Q: The target is a DUF982 domain-containing protein from Hyphomicrobiales: MAEDHFEVVTIETDQPGRLANITNTRQAAERLTEKWPAAHKGALYRKAVKACVDHLRGKKDAGAVRKAFIGAAREADIFVREGRHFG

The starting binder is a nanobody, numbered sequentially along its chain: QVQLVETGGGLVQPGGSLKLSCAASGSIVSIYAMGWYRQAPGKQRELVATMYIDGSTSSEDSVKGRFTISRDNAKNTVYLQMNSLKPEDTAVYYCNALKLGSRIPDYWGQGTQVTVSS

Predicted starting complex, target first:
């Protein structure tokens, strides 16, 4: 369940020039709880945390997590791309 | 590394009420949700209600309007107020804490028996 793959989401990390590729709920949850920019934990951040909880409890699928995680990443201004279309 | 202690179970007549408590201790900083599950004899454990870290809640349709989850942050404790109890609510009720970002995210109490019988 937590390891169920979704299409990649790419974000900036706190290390300049380094990106992270997120493909499942465990990776998304790790970023949200341990590596998220503290000043950027707004409404969409909270929604993404809830989506991770709900997926781990069987209430939502991995796609719902991905969608919420992209929203949180955009809110935090760390979103790079979705999918493998690298420009 | 999280200990969960449930109290408040017991025997009650249909239409009665009980309030369950679950106190969390230990490594509680990374708990992003707490909640209640229940398991009746011969059935799978099912989610009943969730308290999210931001204070919002949800509950299953079968108990909505009858059960209310609440918390006391100072005591790291969640409660399940169960009203209008039915024989179908008879189960062992388990407290659960969810630590996101962990390889082993779920922590469970030992459970407390709720029996609704006339």
């Amino acid at each position: 369940m937590a390891e169920d793959h979704f299409e990649v989401v790419t974000i900036e990390t706190d290390q300049p020039g380094r990106l992270a590729n997120i493909t499942n709920t465990r990776q998304a949850a790790e970023r949200l709880t341990e590596k998220w920019p503290a000043a950027h934990k707004g409404a969409l951040y909270r929604k993404a945390v809830k989506a991770c909880v709900d997926h781990l409890r069987g209430k939502k699928d991995a796609g719902a997590v991905r969608k919420a995680f992209i929203g949180a990443a955009r809110e935090a201004d760390i979103f790079v791309r979705e999918g493998r279309h690298f420009g | 590394q999280v200990q969960l202690v449930e109290t408040g179970g017991g025997l009650v007549q249909p239409g009665g009420s009980l309030k369950l408590s679950c106190a969390a201790s230990g490594s509680i900083v990374s708990i992003y949700a707490m909640g209640w599950y229940r398991q009746a004899p011969g059935k799978q454990r099912e989610l009943v209600a969730t308290m999210y870290i931001d204070g919002s809640t949800s509950s299953e349709d079968s108990v909505k309007g009858r059960f209310t989850i609440s918390r006391d942050n100072a005591k790291n404790t969640v409660y399940l107020q169960m009203n209008s109890l039915k024989p179908e609510d008879t189960a062992v009720y388990y407290c659960n804490a969810l630590k996101l970002g962990s390889r082993i995210p779920d922590y469970w109490g030992q459970g407390t028996q709720v029996t609704v019988s006339s």

A: All the structures and effects that follow are computed predictions, untested by experiment.

Q: What does Y52→L do to the binder?

A: Predicted binding is far weaker. In CDR2, Y52 lies against the target's K50, V53 and D54 and hydrogen-bonds to that aspartate. Leucine lacks both ring and hydroxyl, which may be why the mutant cannot be placed reliably on the target.

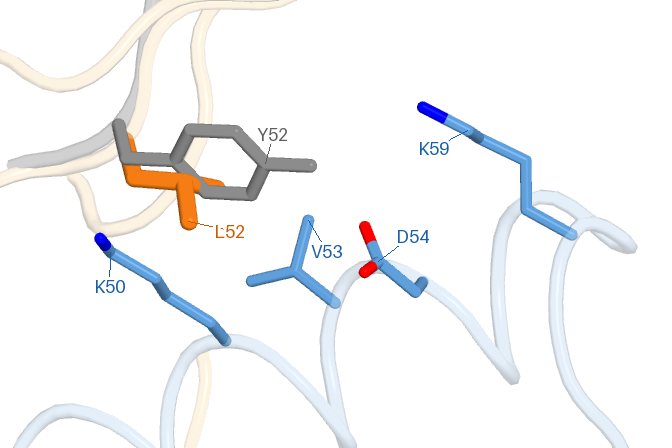
Y52→L overlaid on the earlier pose, with the old side chain gray, the new one orange and target K50, V53, D54 and K59 blue. Dashes in these pictures mark polar contacts in a single prediction; the text counts only contacts that most of the models share.

Q: And L100→R, in CDR3?

A: It comes out far behind in the prediction. L100 rests on a largely nonpolar patch of target A29, T33, C52 and V53. With arginine no dependable pose emerges, suggesting that the patch needs leucine's fit.

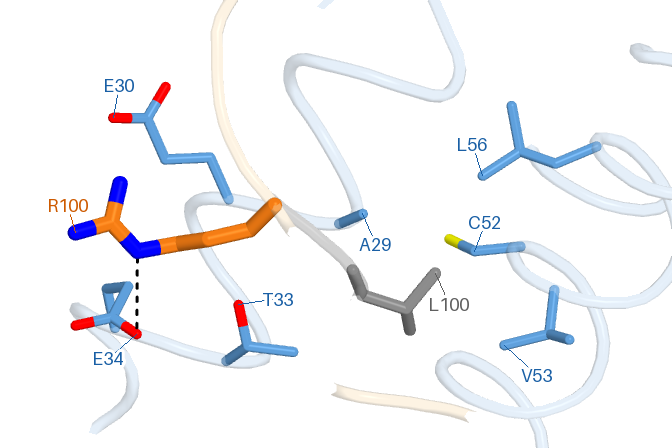
L100→R beside target A29, T33, C52 and V53.

Q: What about N96→L + L98→F?

A: This is a much poorer predicted binder, with no settled pose. Binder N96 hydrogen-bonds to target R57, while L98 touches target V53 and L56. Either the lost polar group or the bulkier ring could be responsible.

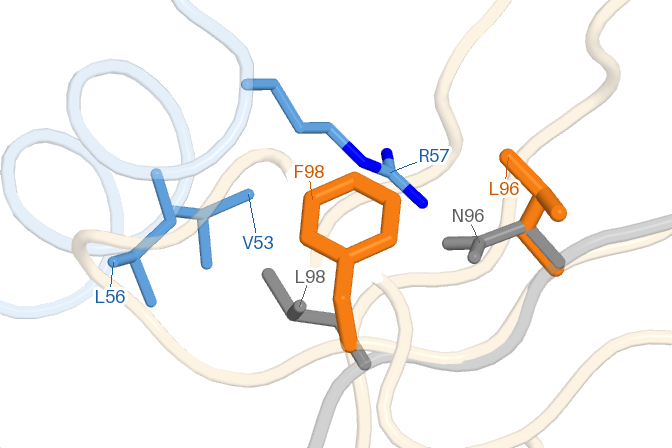
N96→L + L98→F overlaid on the earlier pose, with target V53, L56 and R57.

Q: How does A33→L fare?

A: Predicted binding is much weaker. The small A33 of CDR1 sits against target V53. The mutant has no reliable placement, perhaps because leucine crowds that close approach.

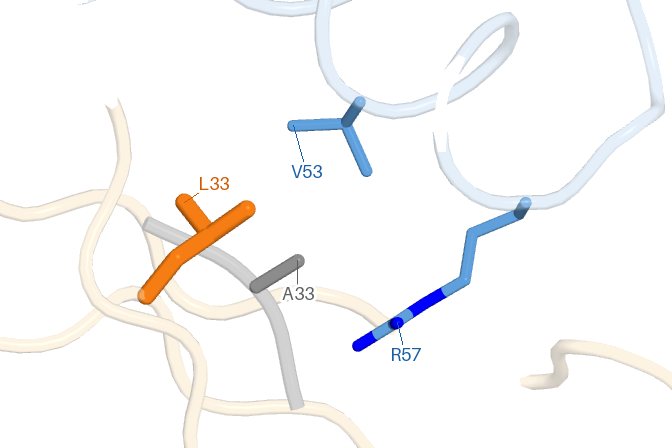
A33→L near target V53 and R57.

Q: What happens with Y32→R + N96→Q?

A: The mutant comes out behind in the prediction. Binder Y32 leans on target T33 and V49, whereas R32 finds no lasting partner. Q96 keeps the hydrogen bond to target R57, and binder M34, T50 and S102 gain contacts. Lost aromatic packing is a plausible cost, but the two substitutions are not separated.

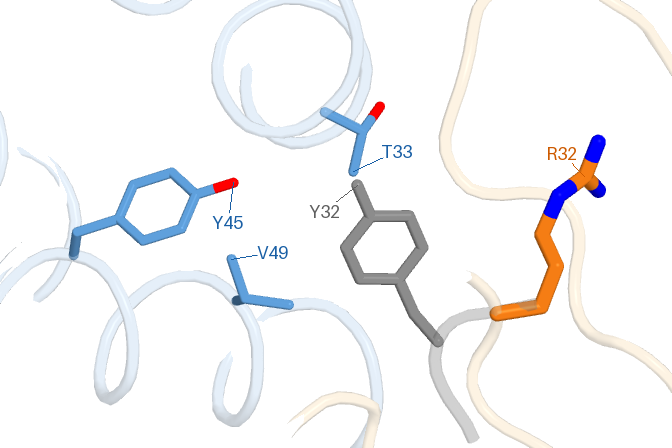
Y32→R with target T33, Y45 and V49.

Q: And S58→D + D106→E?

A: This is a better predicted binder, and it becomes the working design. Neither original residue holds a steady target contact. D58 now forms a salt bridge with target K59, while E106 still has no partner. The backbones of binder A33 and M34 gain hydrogen bonds to target R57, and binder E60 meets K59. Meanwhile, binder Y32 leaves target T33 and V49, and L98 leaves target V53. This mutant alone cannot show which substitution helps.

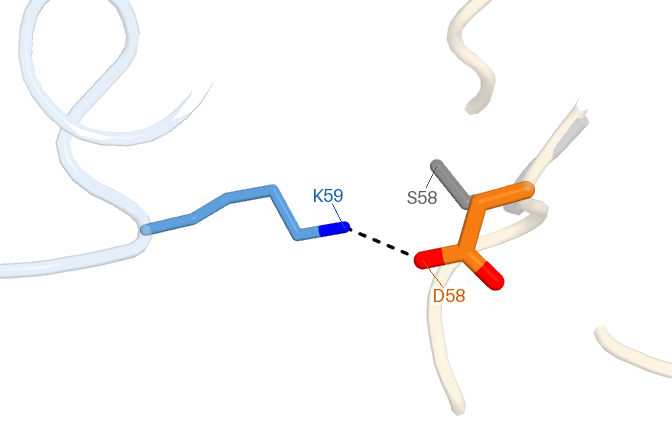
S58→D beside target K59.

Q: What does T50→E do on that background?

A: It makes predicted binding far weaker and leaves no trustworthy pose. Binder T50 only grazes target V53 and R57 in the working design. Glutamate might seem a natural partner for arginine, but the longer, charged side chain may not fit there.

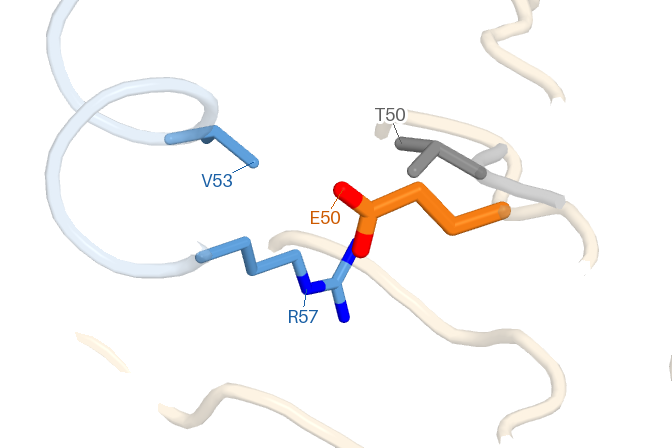
T50→E overlaid on the earlier pose, with target V53 and R57.

Q: How about G35→I + L100→I?

A: The pair falls far behind in the prediction, and its placement is uncertain. Binder G35 lies just within reach of target R57, and L100 covers target A29, T33, V49, C52 and V53. Isoleucine adds bulk at 35 and moves the branch closer to the backbone at 100; either could spoil the fit.

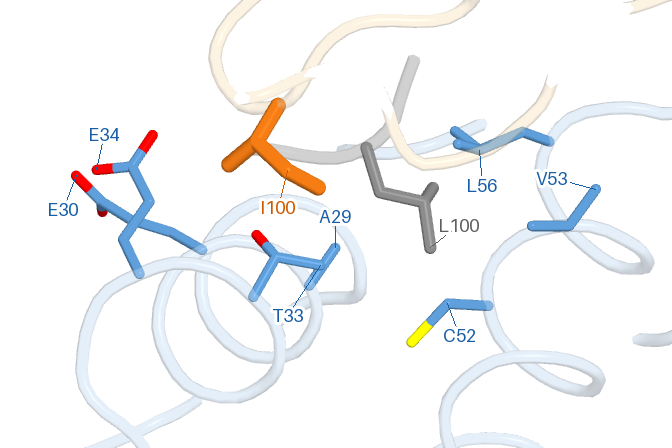
L100→I among target A29, T33, C52 and V53.

Q: And D54→E + N96→W?

A: That is a far poorer predicted binder, without a convincing pose. Binder D54 forms a salt bridge with target K50, and N96 hydrogen-bonds to target R57. Glutamate keeps the charge at greater length, while tryptophan replaces a small amide with a large ring. The latter is more drastic, but neither can be singled out.

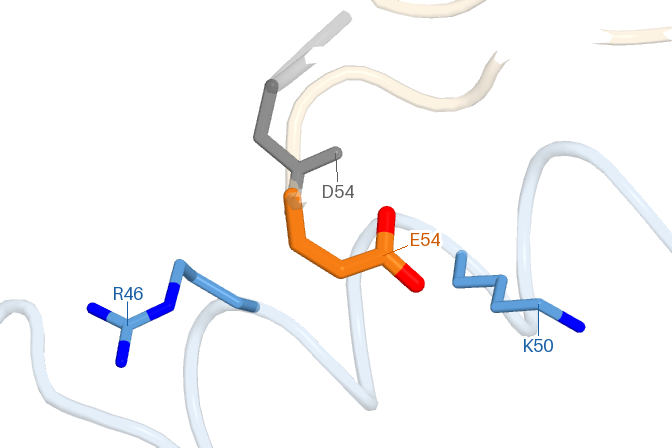
D54→E near target R46 and K50.

Q: What comes of M34→W?

A: Predicted binding is weaker. The backbone of M34 hydrogen-bonds to target R57, which W34 hardly reaches. The pose shifts: binder Y32 gains contacts with target A29, V49 and C52, but binder A33 loses its bond to R57 and Y52 loses hold of target D54. The large ring probably disturbs how CDR1 sits.

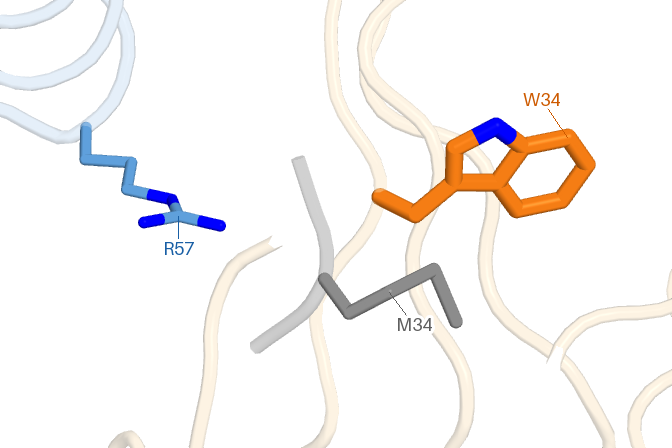
M34→W with target R57.

Q: What about D54→R in the binder?

A: It comes out far behind in the prediction. The salt bridge to target K50 disappears, and the arginine lies against target R46, a like charge. The pose shifts, restoring some packing by binder Y32 and L98 but breaking the hydrogen bonds from binder A33 to target R57 and from S56 to target K50. This basic patch seems to disfavor another positive charge.

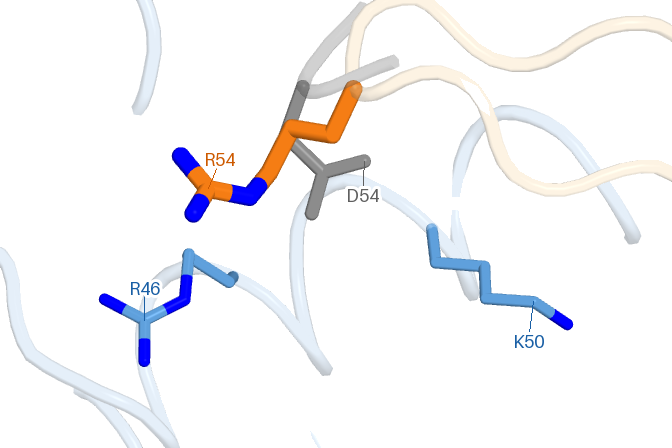
D54→R beside target R46 and K50.

Q: And D58→S, restoring the original residue?

A: Predicted binding is about the same, and the working design keeps D58. Serine replaces the salt bridge to target K59 with a hydrogen bond, so the charge appears dispensable. This mutant differs from the start only by D106→E, which points to that substitution for the earlier gain, although no contact of E106 explains it.

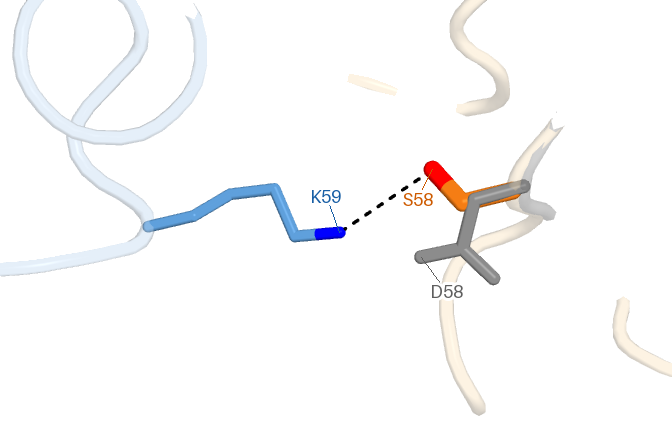
D58→S next to target K59.

Q: What does I28→S do?

A: Predicted binding is stronger, and S28 joins D58 and E106 in the working design. Neither isoleucine nor serine at this CDR1 position touches the target consistently, so the contacts do not explain the gain.

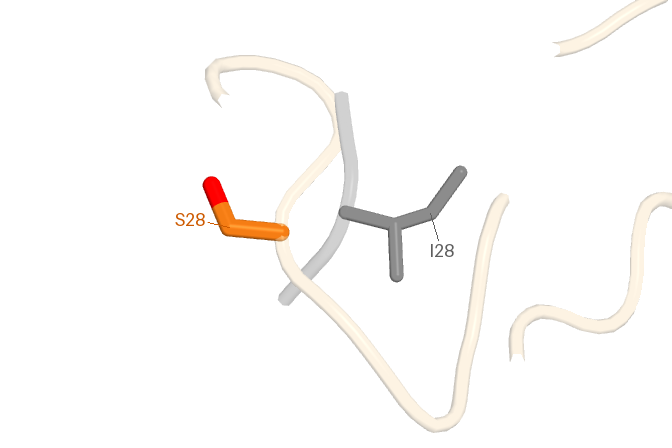
I28→S, with no target residue close enough to draw.

Q: How does G101→H fare?

A: It is a much poorer predicted binder. G101 in CDR3 skims target R26, A29, E30, T33 and E34. Histidine presses against A29, E30 and E34 and hydrogen-bonds to E34, but its neighbors lose out: binder S102 gives up contacts with target E30 and E34, and I104 leaves target R26. Glycine may be what lets the rest of the loop lie close.

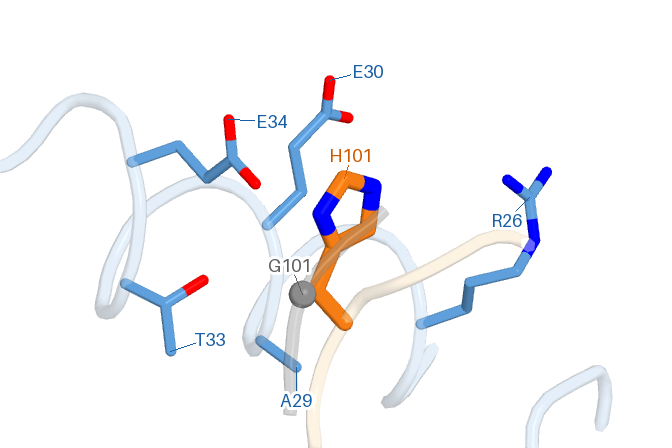
G101→H among target R26, A29, E30, T33 and E34.

Q: And G35→Y?

A: The mutant lands far behind in the prediction, with no reliable pose. Binder G35 makes only glancing contact with target R57, and a tyrosine there probably intrudes on the space that the arginine occupies.

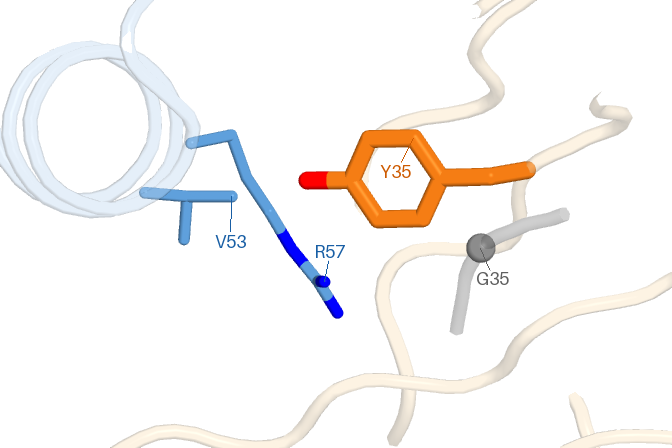
G35→Y near target V53 and R57.

Q: What about Y52→W?

A: Predicted binding is far weaker. Tryptophan still lies against target K50 and V53 but loses both the packing and the hydrogen bond with target D54. Taken with the leucine mutant, this suggests that the site needs tyrosine's particular shape and hydroxyl.

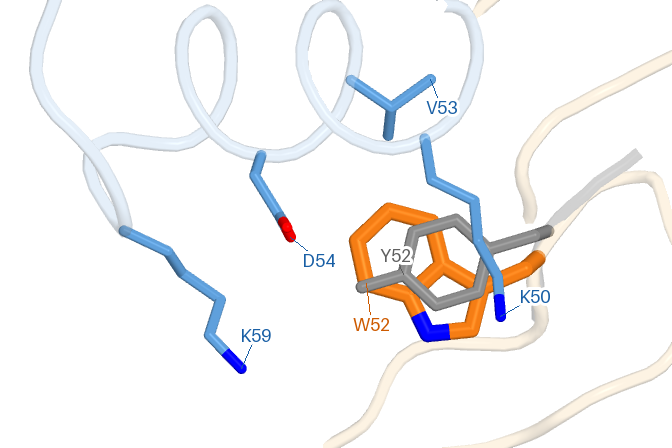
Y52→W with target K50, V53, D54 and K59.

Q: What happens with D58→P + G101→R?

A: They give a far poorer predicted binder. Proline trades the salt bridge with target K59 for a faint contact. R101, like glycine, only brushes the target helix, forming no salt bridge with its E30 or E34. Binder T50 also loses the hydrogen bond it makes to target R57 in the working design. Proline's rigidity, arginine's bulk or both may be at fault.

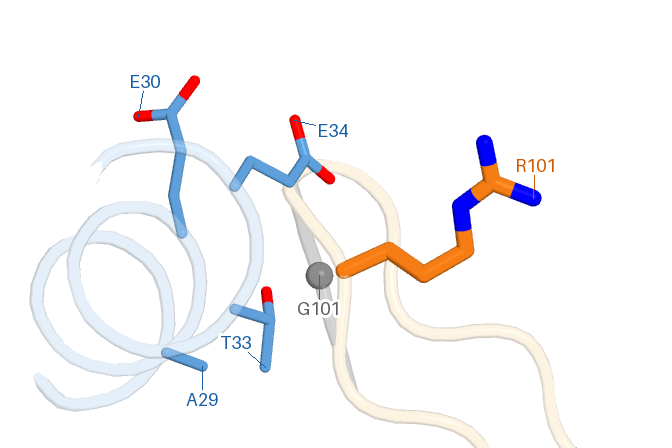
G101→R near target A29, E30, T33 and E34.

Q: And T50→L + G101→A?

A: In the prediction, this mutant is far behind. L50 lies against target V53 and R57 but cannot make threonine's hydrogen bond to R57, and A101 just grazes target T33 and E34. Binder L98 gains contact with R57, while binder M34 loses its bond to it and E60 leaves target K59. Both positions seem sensitive to added bulk, but their shares of the loss are unknown.

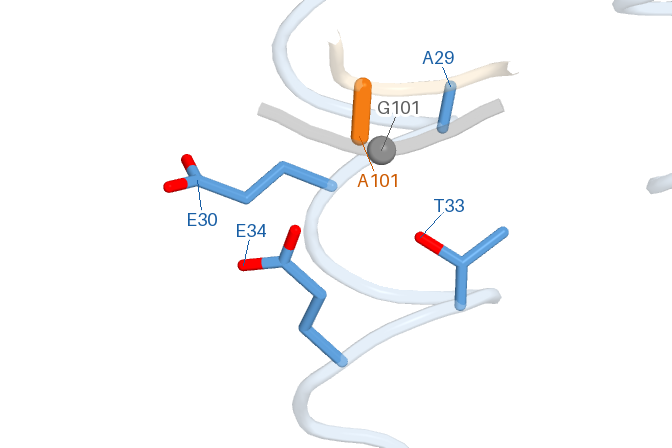
G101→A beside target A29, E30, T33 and E34.

Q: What does A33→Y + T50→S do?

A: Predicted binding is much weaker. Y33 keeps alanine's contacts with target V53 and R57 and adds V49, while S50 loses the hydrogen bond to R57. Binder D54 and S56 both let go of target K50. The extra packing apparently does not repay the lost polar contacts, though either substitution could be the cause.

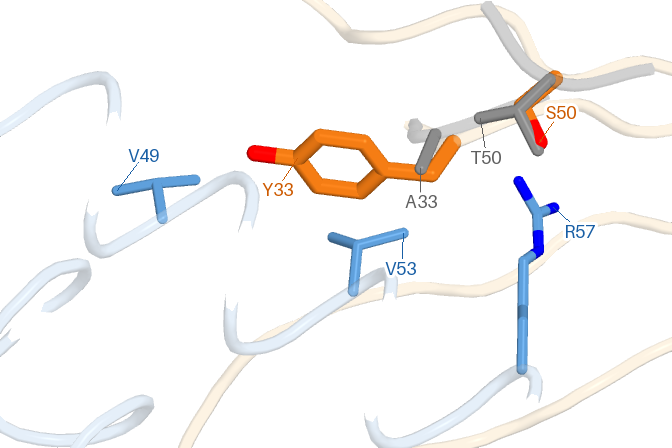
A33→Y + T50→S with target V49, V53 and R57.

Q: Which design is best overall?

A: The one carrying I28→S + S58→D + D106→E is a far better predicted binder than the start, with a confidently modelled interface. Its sequence is: QVQLVETGGGLVQPGGSLKLSCAASGSSVSIYAMGWYRQAPGKQRELVATMYIDGSTDSEDSVKGRFTISRDNAKNTVYLQMNSLKPEDTAVYYCNALKLGSRIPEYWGQGTQVTVSS

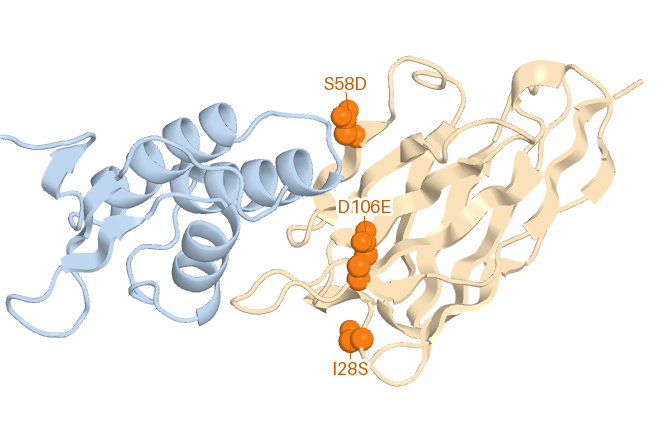
The final complex, with the target pale blue, the binder pale orange and the side chains changed by I28→S + S58→D + D106→E as orange spheres.

Q: What does this target want from a binder?

A: The predictions favor a close, polar fit around target R57, which hydrogen-bonds to binder Y37, T50 and N96 and to the backbones of A33 and M34. Nearby, they prefer small binder residues, alanine at 33 and glycine at 35.

In CDR2, they favor tyrosine at 52 against target K50, V53 and D54, with aspartate at 54 and serine at 56 facing K50. Either aspartate or serine at 58 suits target K59. In CDR3, they favor leucine at 100 on the patch of target A29, T33, C52 and V53, leucine at 98 against target L56, and glycine at 101, which seems to let binder S102 and I104 reach the target. Serine at 28 and, apparently, glutamate at 106 help without steady contacts.

They disfavor added bulk at binder positions 33 to 35, 50 and 101, and arginine at 54 or 100. A larger side chain can gain contacts of its own and still weaken predicted binding, probably by displacing hydrogen bonds already in place.